A helical glutamate anchors this site on the target, a VRR-NUC domain protein from Xylanimonas: three residues of the starting nanobody's CDR2 loop form hydrogen bonds with it. Beside it lie a short strand, another helix and a loop near the end of the chain. All structures and binding effects described here are computed predictions, not experimental measurements.

Target sequence: MNRDQYVAAVAKDMTERALQSQVEALMRETGWMFFHPADNRPNARGRVQSITAGYPDLHGVRRDREIYIELKRQNGRVSDAQKTWLHALEALGHEVHVFRPDDLLSGRILAALTGRITTETKD

Starting nanobody: QVQLVESGGGLVQAEGSLRLSCLVSGDPFFSYPLGWYRQAPGKQREFVARIGNVGTTKYADSVRGRFTISKDNSKKTLYLQMGSLQPEDTAVYYCRLDGYGGYWGQGTQVTVSS

Here is the predicted structure of the unmutated complex.
């Protein structure tokens, strides 16, 4: 198994919960305050009682940036409810990402958390 | 290292159509917004269109309804479909990736004859 095959296998196997734990660790190490809506989790009966379905998994802030992050398994689908939230936030000018395990393993998530995004120029 | 290579420019008559392509090398294609800008001789570079990380599009007023931005993730390629072209659309068109302070392509010439 070469390195590319190994990375692909690890990415395919990573759960969303494992990805979230790693991304939260990176956010802490790179100076983000962040929020994971605990009320988005289904209760013991599988119901979400207080938050509209599809809200992003993480909301992060730093002095110079604000981001919203949706997390998915490598082959996980972004639901229609999730797409609605993400598009609305992006249309308002917020920085929005959908991250998957290969984004973590490649260093793309770390680069995004430490990088600078050029503000969209209005015309 | 990120490289952006535009193609698809050329000479076209007014009311014609062109499709510009921008091939983006590397993984930053997936993580940052992408856009098109243009610069006519003697003028400042101006915004044309932008597509965000989750597909939200924005257009300059001068091209809204005539141009369509899109991307193909499997090919790491950004597109600009240009329709109803007019002589004032004549410019060098640049692809931009809005990460790491911004990356630009070298541009492709679009010339619209009357």
């Amino acid at each position: 198994m070469n390195r590319d095959q190994y990375v692909a296998a690890v990415a395919k196997d990573m759960t969303e919960r494992a990805l979230q734990s790693q991304v939260e660790a990176l956010m802490r190490e790179t100076g983000w305050m962040f929020f994971h809506p605990a009320d988005n989790r289904p209760n013991a009966r599988g119901r979400v009682q207080s938050i509209t379905a599809g809200y992003p998994d993480l909301h992060g802030v730093r002095r110079d940036r604000e981001i919203y992050i949706e997390l998915k398994r490598q082959n996980g689908r972004v639901s229609d409810a999730q797409k609605t939230w993400l598009h609305a936030l992006e249309a308002l000018g917020h920085e929005v990402h959908v991250f998957r395990p290969d984004d973590l393993l490649s260093g793309r998530i770390l680069a995004a958390l430490t990088g600078r995004i050029t503000t969209e120029t209005k015309d | 290292q990120v490289q952006l290579v535009e193609s698809g420019g050329g000479l076209v008559q007014a009311e014609g159509s062109l499709r510009l392509s921008c091939l983006v090398s590397g993984d930053p294609f997936f993580s940052y917004p992408l856009g098109w800008y243009r610069q006519a001789p003697g003028k400042q570079r101006e915004f044309v269109a932008r597509i965000g990380n989750v597909g939200t599009t924005k257009y300059a007023d001068s091209v809204r309804g005539r141009f369509t931005i899109s991307k193909d993730n499997s090919k790491k390629t950004l597109y600009l479909q240009m329709g109803s072209l007019q002589p004032e659309d004549t410019a060098v068109y640049y692809c931009r990736l809005d990460g790491y302070g911004g990356y630009w392509g070298q541009g492709t010439q679009v010339t619209v004859s009357s």

Residues are numbered sequentially along each chain, not by an antibody scheme. Every substitution is in the binder, and each mutant is built on the best design so far and compared with it.

Tyr100Gly removes a CDR3 side chain that rests against the target's Ala111, at a position that also makes a backbone-to-backbone hydrogen bond with target Arg116. With it introduced, predicted affinity holds steady, and the starting design is kept. The binder shifts, leaving the glycine grazing target residues 116 to 118, while binder Val54 gains contact with target His97. The ring seems dispensable, though the new contact may offset its loss.

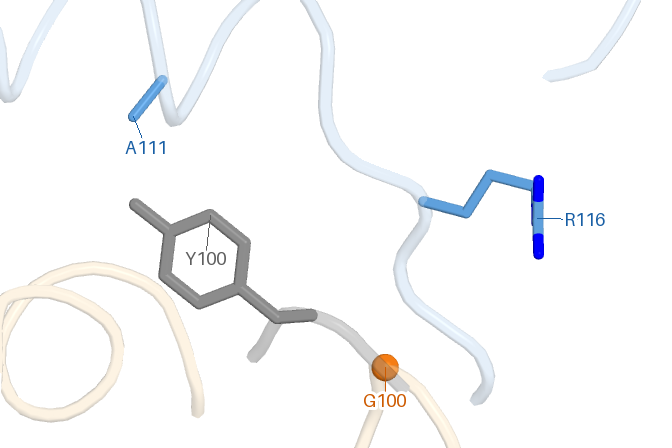
Tyr100Gly, with the old side chain in gray, the new residue in orange, and target Ala111 and Arg116 in blue. In every panel, a dashed line is a polar contact in that particular model; only those that persist from model to model count as bonds in the text.

Thr56Asn/Arg96Phe alters two loops. In CDR2, Thr56 hydrogen-bonds to target His87 and Glu90 and lies against Glu90 and Ala91, while Arg96 in CDR3 only brushes target Thr118. If the binder takes on both, its engagement is predicted to be impaired. No reliable pose emerges. Disturbing the threonine's network is a plausible cause, but the two effects cannot be separated.

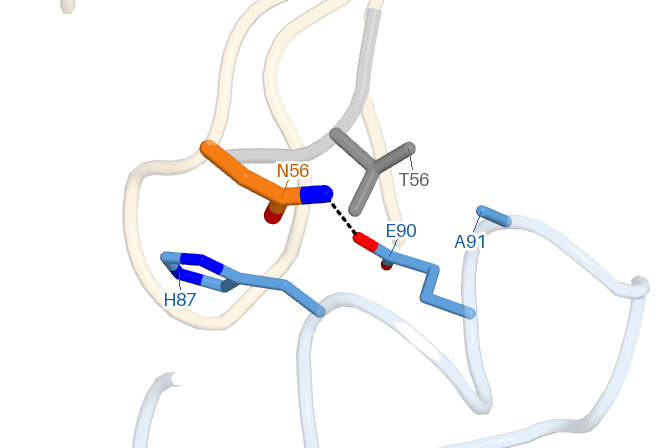
Thr56Asn beside target His87, Glu90 and Ala91.

Arg96Ser changes that arginine alone, with its faint contact to target Thr118. If it is applied, computed binding stays flat, and it is not adopted. The pose moves and the serine finds no lasting partner, suggesting that the long, charged side chain contributes little.

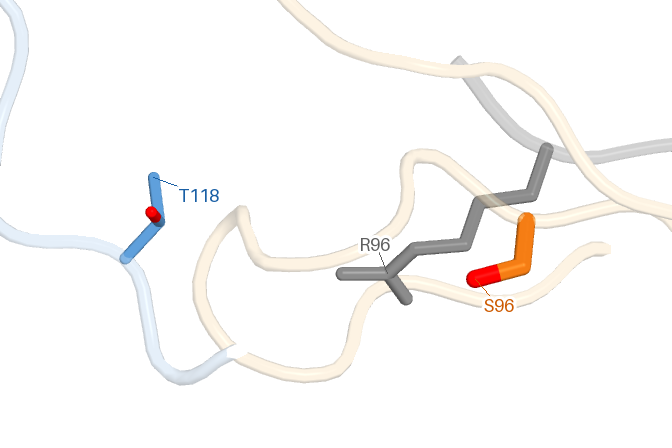
Arg96Ser with target Thr118.

Val54Asn puts an amide in CDR2 where valine nestles against target Leu86, His87 and Glu90, its backbone hydrogen-bonding to the latter two. In this mutant, predicted recognition is poorer than in the best design so far. The binder cannot be placed with confidence. Asparagine probably pays a price for shedding water in a spot suited to nonpolar packing.

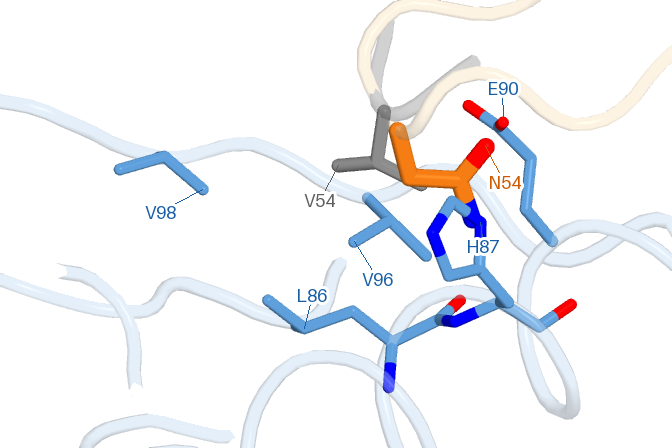
Val54Asn laid onto the earlier pose, among target Leu86, His87, Glu90, Val96 and Val98.

Val54Asp brings a negative charge to the same contact with the target helix. What it does, in the prediction, is reduce binding. The pose is again uncertain, but a carboxylate is costly to bury and could be repelled by target Glu90.

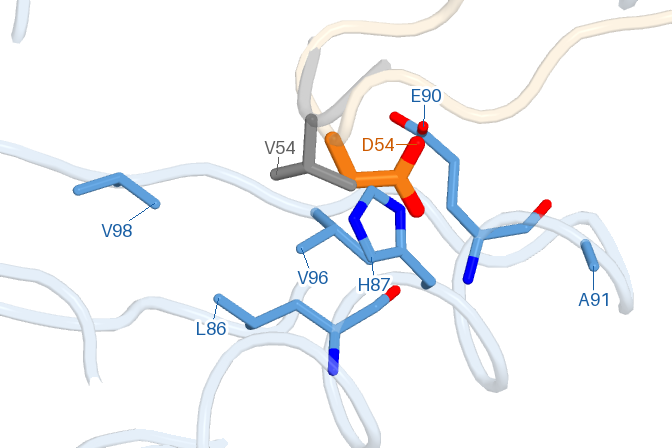
Val54Asp laid onto the earlier pose, near target Leu86, His87, Glu90, Ala91, Val96 and Val98.

Gly101Arg adds a long, positive side chain where CDR3 skims target Arg116 and Thr118. The predicted outcome is no real change in affinity, so the glycine stays. The arginine makes no persistent contact and presumably remains in solvent: extra reach is of little use without a partner.

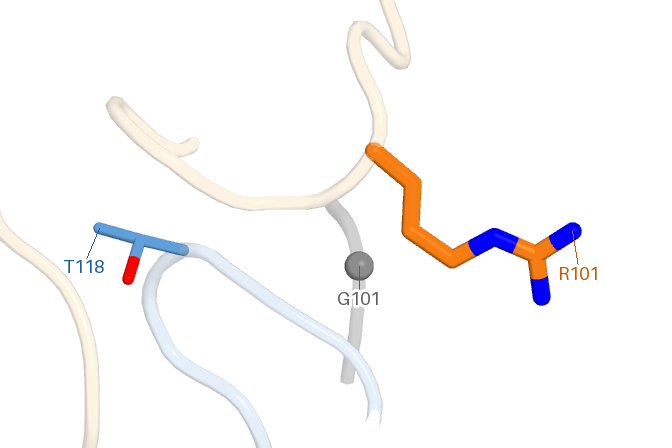
Gly101Arg with target Thr118.

Val54Tyr/Thr56Ser enlarges one CDR2 residue and trims another, both of which sit against target His87 and Glu90. With the pair introduced, modelled affinity falls. There is no dependable pose to inspect. Tyrosine may be too bulky, serine may miss the packing of threonine's methyl group, or both may matter.

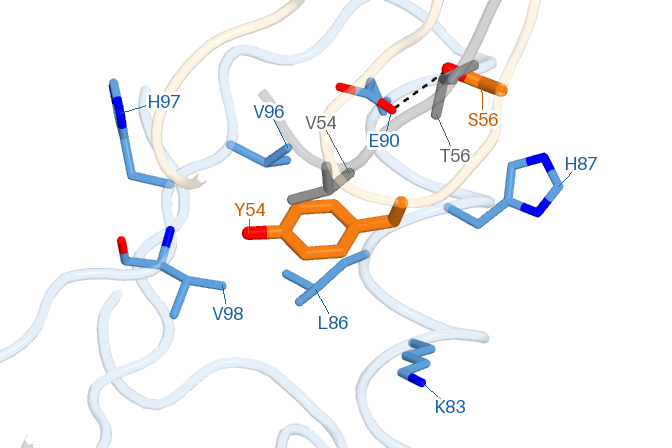
Val54Tyr/Thr56Ser among target Lys83, Leu86, His87, Glu90, Val96, His97 and Val98.

Asp98Gly strips the side chain from a CDR3 residue that has no stable contact with the target. If the binder takes it on, engagement is expected to weaken. The mutant's placement is unresolved, and the contacts do not explain the loss. One possibility is that glycine makes the loop too flexible.

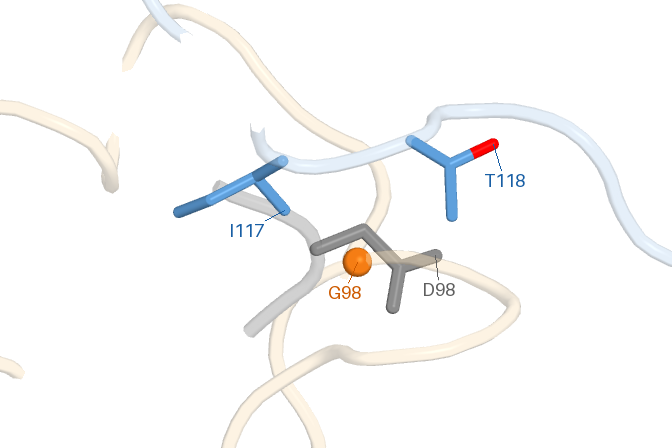
Asp98Gly near target Ile117 and Thr118.

Asn53Ser shortens a CDR2 residue that hydrogen-bonds to target His97 and the backbone of Val96, while its own backbone bonds to target Glu90. If it is applied, predicted binding goes down. No trustworthy pose results, but serine may simply be too small to engage the target's strand.

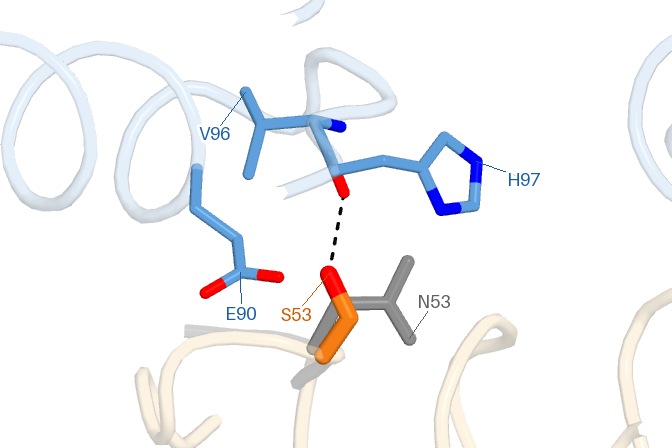
Asn53Ser beside target Glu90, Val96 and His97.

Ser31Asp/Arg50Gly changes a CDR1 serine in glancing contact with target His97 and Arg108, and a CDR2 arginine with no regular partner. In this mutant, computed recognition is poorer, so the starting design remains the best so far. With the pose uncertain, the contacts offer no explanation. The more negative charge could be responsible, as could a loss of support for CDR2.

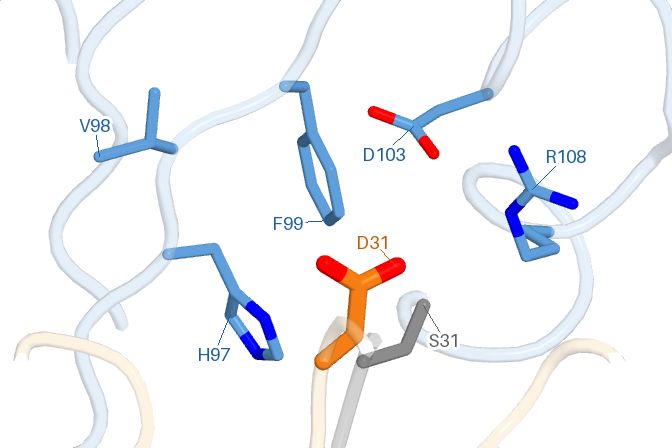
Ser31Asp with target His97, Val98, Phe99, Asp103 and Arg108.

Tyr100Met/Gly102Gln replaces the tyrosine that meets target Ala111 and Arg116, along with a glycine that lightly touches target Thr118. What the pair does is leave predicted binding about where it was, and neither is kept. The binder repositions, and neither new residue holds on to the target. As with glycine at position 100, the tyrosine appears replaceable.

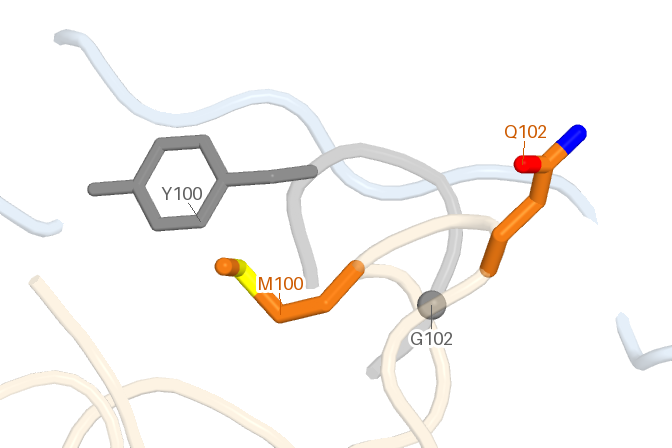
Tyr100Met/Gly102Gln, with the old binder laid onto the new pose and no target residue close enough to draw.

Ser31Asn/Val54Ile modestly enlarges both the serine near target His97 and Arg108 and the valine on target Leu86, His87 and Glu90. The predicted outcome is a gain of affinity, and this mutant becomes the best design so far. Binder Asn31 hydrogen-bonds to the backbone of target Arg108 and leans on Ala112. Binder Ile54 retains the helix packing and the backbone bond to Glu90, loses the one to His87, and reaches target Val96 and His97. Its extra carbon plausibly fills the space between helix and strand without the polarity of asparagine or aspartate or the bulk of tyrosine. Both substitutions add contacts, so neither can take sole credit.

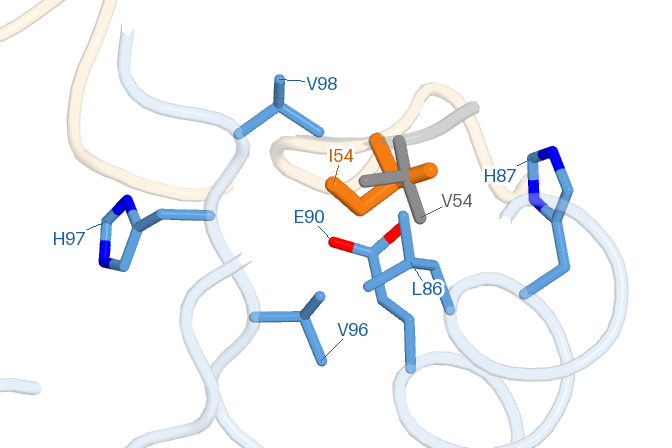
Val54Ile among target Leu86, His87, Glu90, Val96, His97 and Val98.

Arg96Met/Asp98Ser is built on this new design. Binder Arg96 still only grazes target Thr118, but Asp98 now pairs backbones with Thr118 and hydrogen-bonds to target Thr121. With both introduced, predicted affinity drops. The methionine has no consistent contact, and the serine merely brushes Thr118. Because Arg96Ser was tolerated earlier, the lost bonds at position 98 are the likelier cause, though this pair does not prove it.

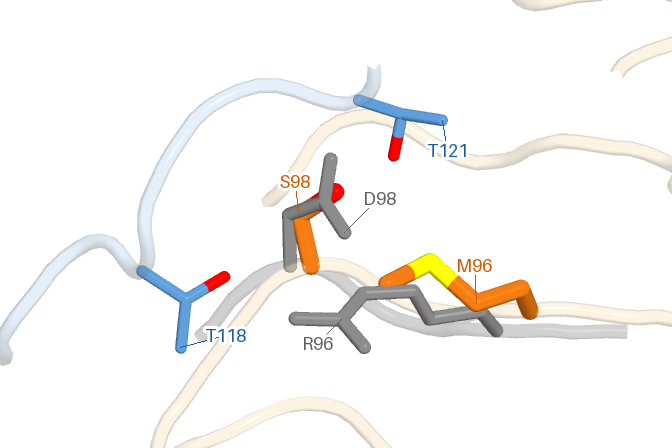
Arg96Met/Asp98Ser near target Thr118 and Thr121.

Phe30Trp enlarges a CDR1 ring that, in the best design so far, lies against target Arg108. If the binder takes it on, modelled engagement is impaired. The pose changes and the tryptophan finds no firm contact. Binder Pro28 picks up target Ala111, but Asp27 loses its packing on target Arg108, and Asn31 loses its hold on both Arg108 and Ala112. The larger ring apparently does not fit and dislodges its neighbours.

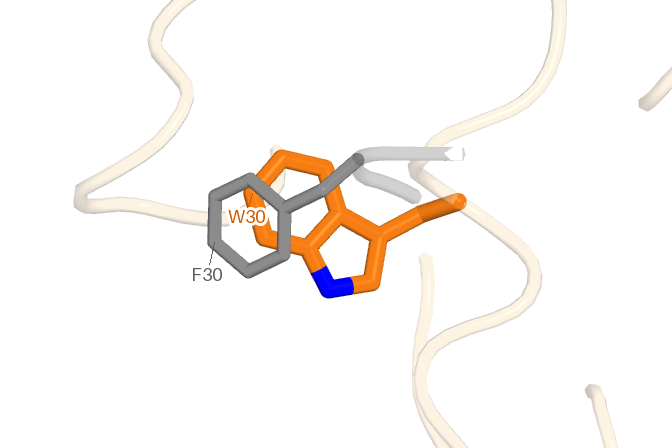
Phe30Trp, with the old binder laid onto the new pose and no target residue near enough to show.

Asp27Asn/Ile54Thr neutralizes a CDR1 aspartate resting on target Arg108 and replaces the isoleucine that spans the target's helix and strand. If the pair is applied, predicted binding goes down sharply. No convincing pose is found. Threonine is branched like isoleucine but smaller and more polar, so a penalty would fit the other polar substitutions at position 54. Removing a negative charge beside the target arginine may also contribute.

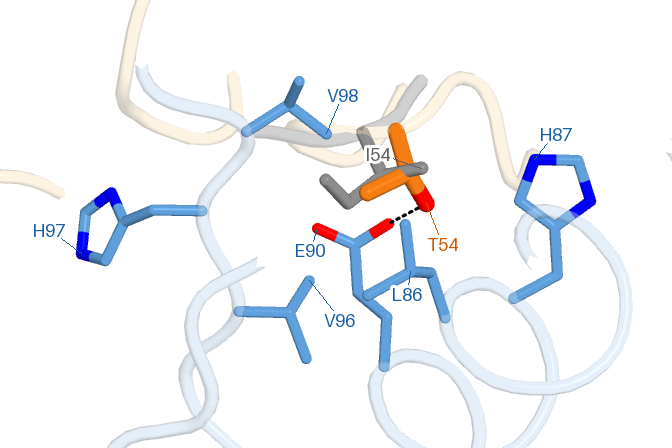
Ile54Thr among target Leu86, His87, Glu90, Val96, His97 and Val98.

Asn53Val puts a nonpolar side chain where asparagine now hydrogen-bonds to the backbone of target Val96 and, through its own backbone, to target Glu90. In this mutant, predicted recognition is greatly improved, and the substitution is kept. Valine preserves the Glu90 bond, gives up the one to Val96 and presses against target His97, which binder Asn31 now contacts too. Covering the histidine ring seems to be worth more than a hydrogen bond that must compete with water. Serine, small and polar, would offer little such cover, which fits its earlier result.

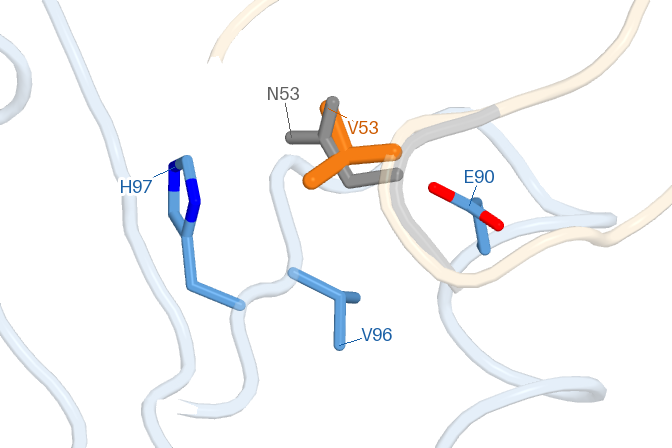
Asn53Val beside target Glu90, Val96 and His97.

The best design overall is Ser31Asn/Asn53Val/Val54Ile. It is predicted to bind far better than the start, with moderate confidence in the modelled interface.

Final nanobody: QVQLVESGGGLVQAEGSLRLSCLVSGDPFFNYPLGWYRQAPGKQREFVARIGVIGTTKYADSVRGRFTISKDNSKKTLYLQMGSLQPEDTAVYYCRLDGYGGYWGQGTQVTVSS

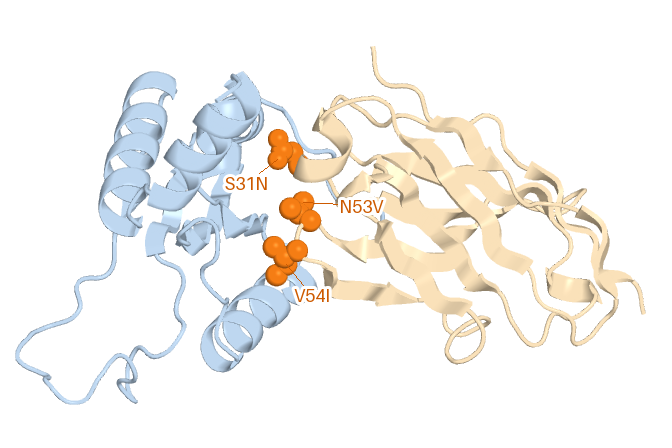
The whole final complex, with the target in pale blue, the binder in pale orange, and the Ser31Asn, Asn53Val and Val54Ile side chains as orange spheres.

Against this target, the predictions favor a CDR2 that combines hydrogen bonds to target Glu90 with compact, branched, nonpolar side chains. Valine at binder position 53 covers target His97, isoleucine at 54 bridges the Leu86 helix and the Val96 strand, and threonine at 56 bonds to target His87 and Glu90. In CDR1, they favor phenylalanine at 30 against target Arg108 and asparagine at 31 bonding to that arginine's backbone, although Asn31 was only tested alongside Ile54.

CDR3 holds target Arg116 and Thr118 largely through its backbone, which may explain why some substitutions at binder positions 96 and 100 to 102 make little predicted difference, while Asp98 is best retained. At the edge of the final model, binder Phe47, Arg50 and Lys58 meet the acidic patch of target Glu120 and Asp123, though none was tested alone. The predictions argue against polar or acidic residues at 54, serine at 53, tryptophan at 30 and glycine at 98 and, less certainly because they came in pairs, against tyrosine at 54 or replacing Thr56.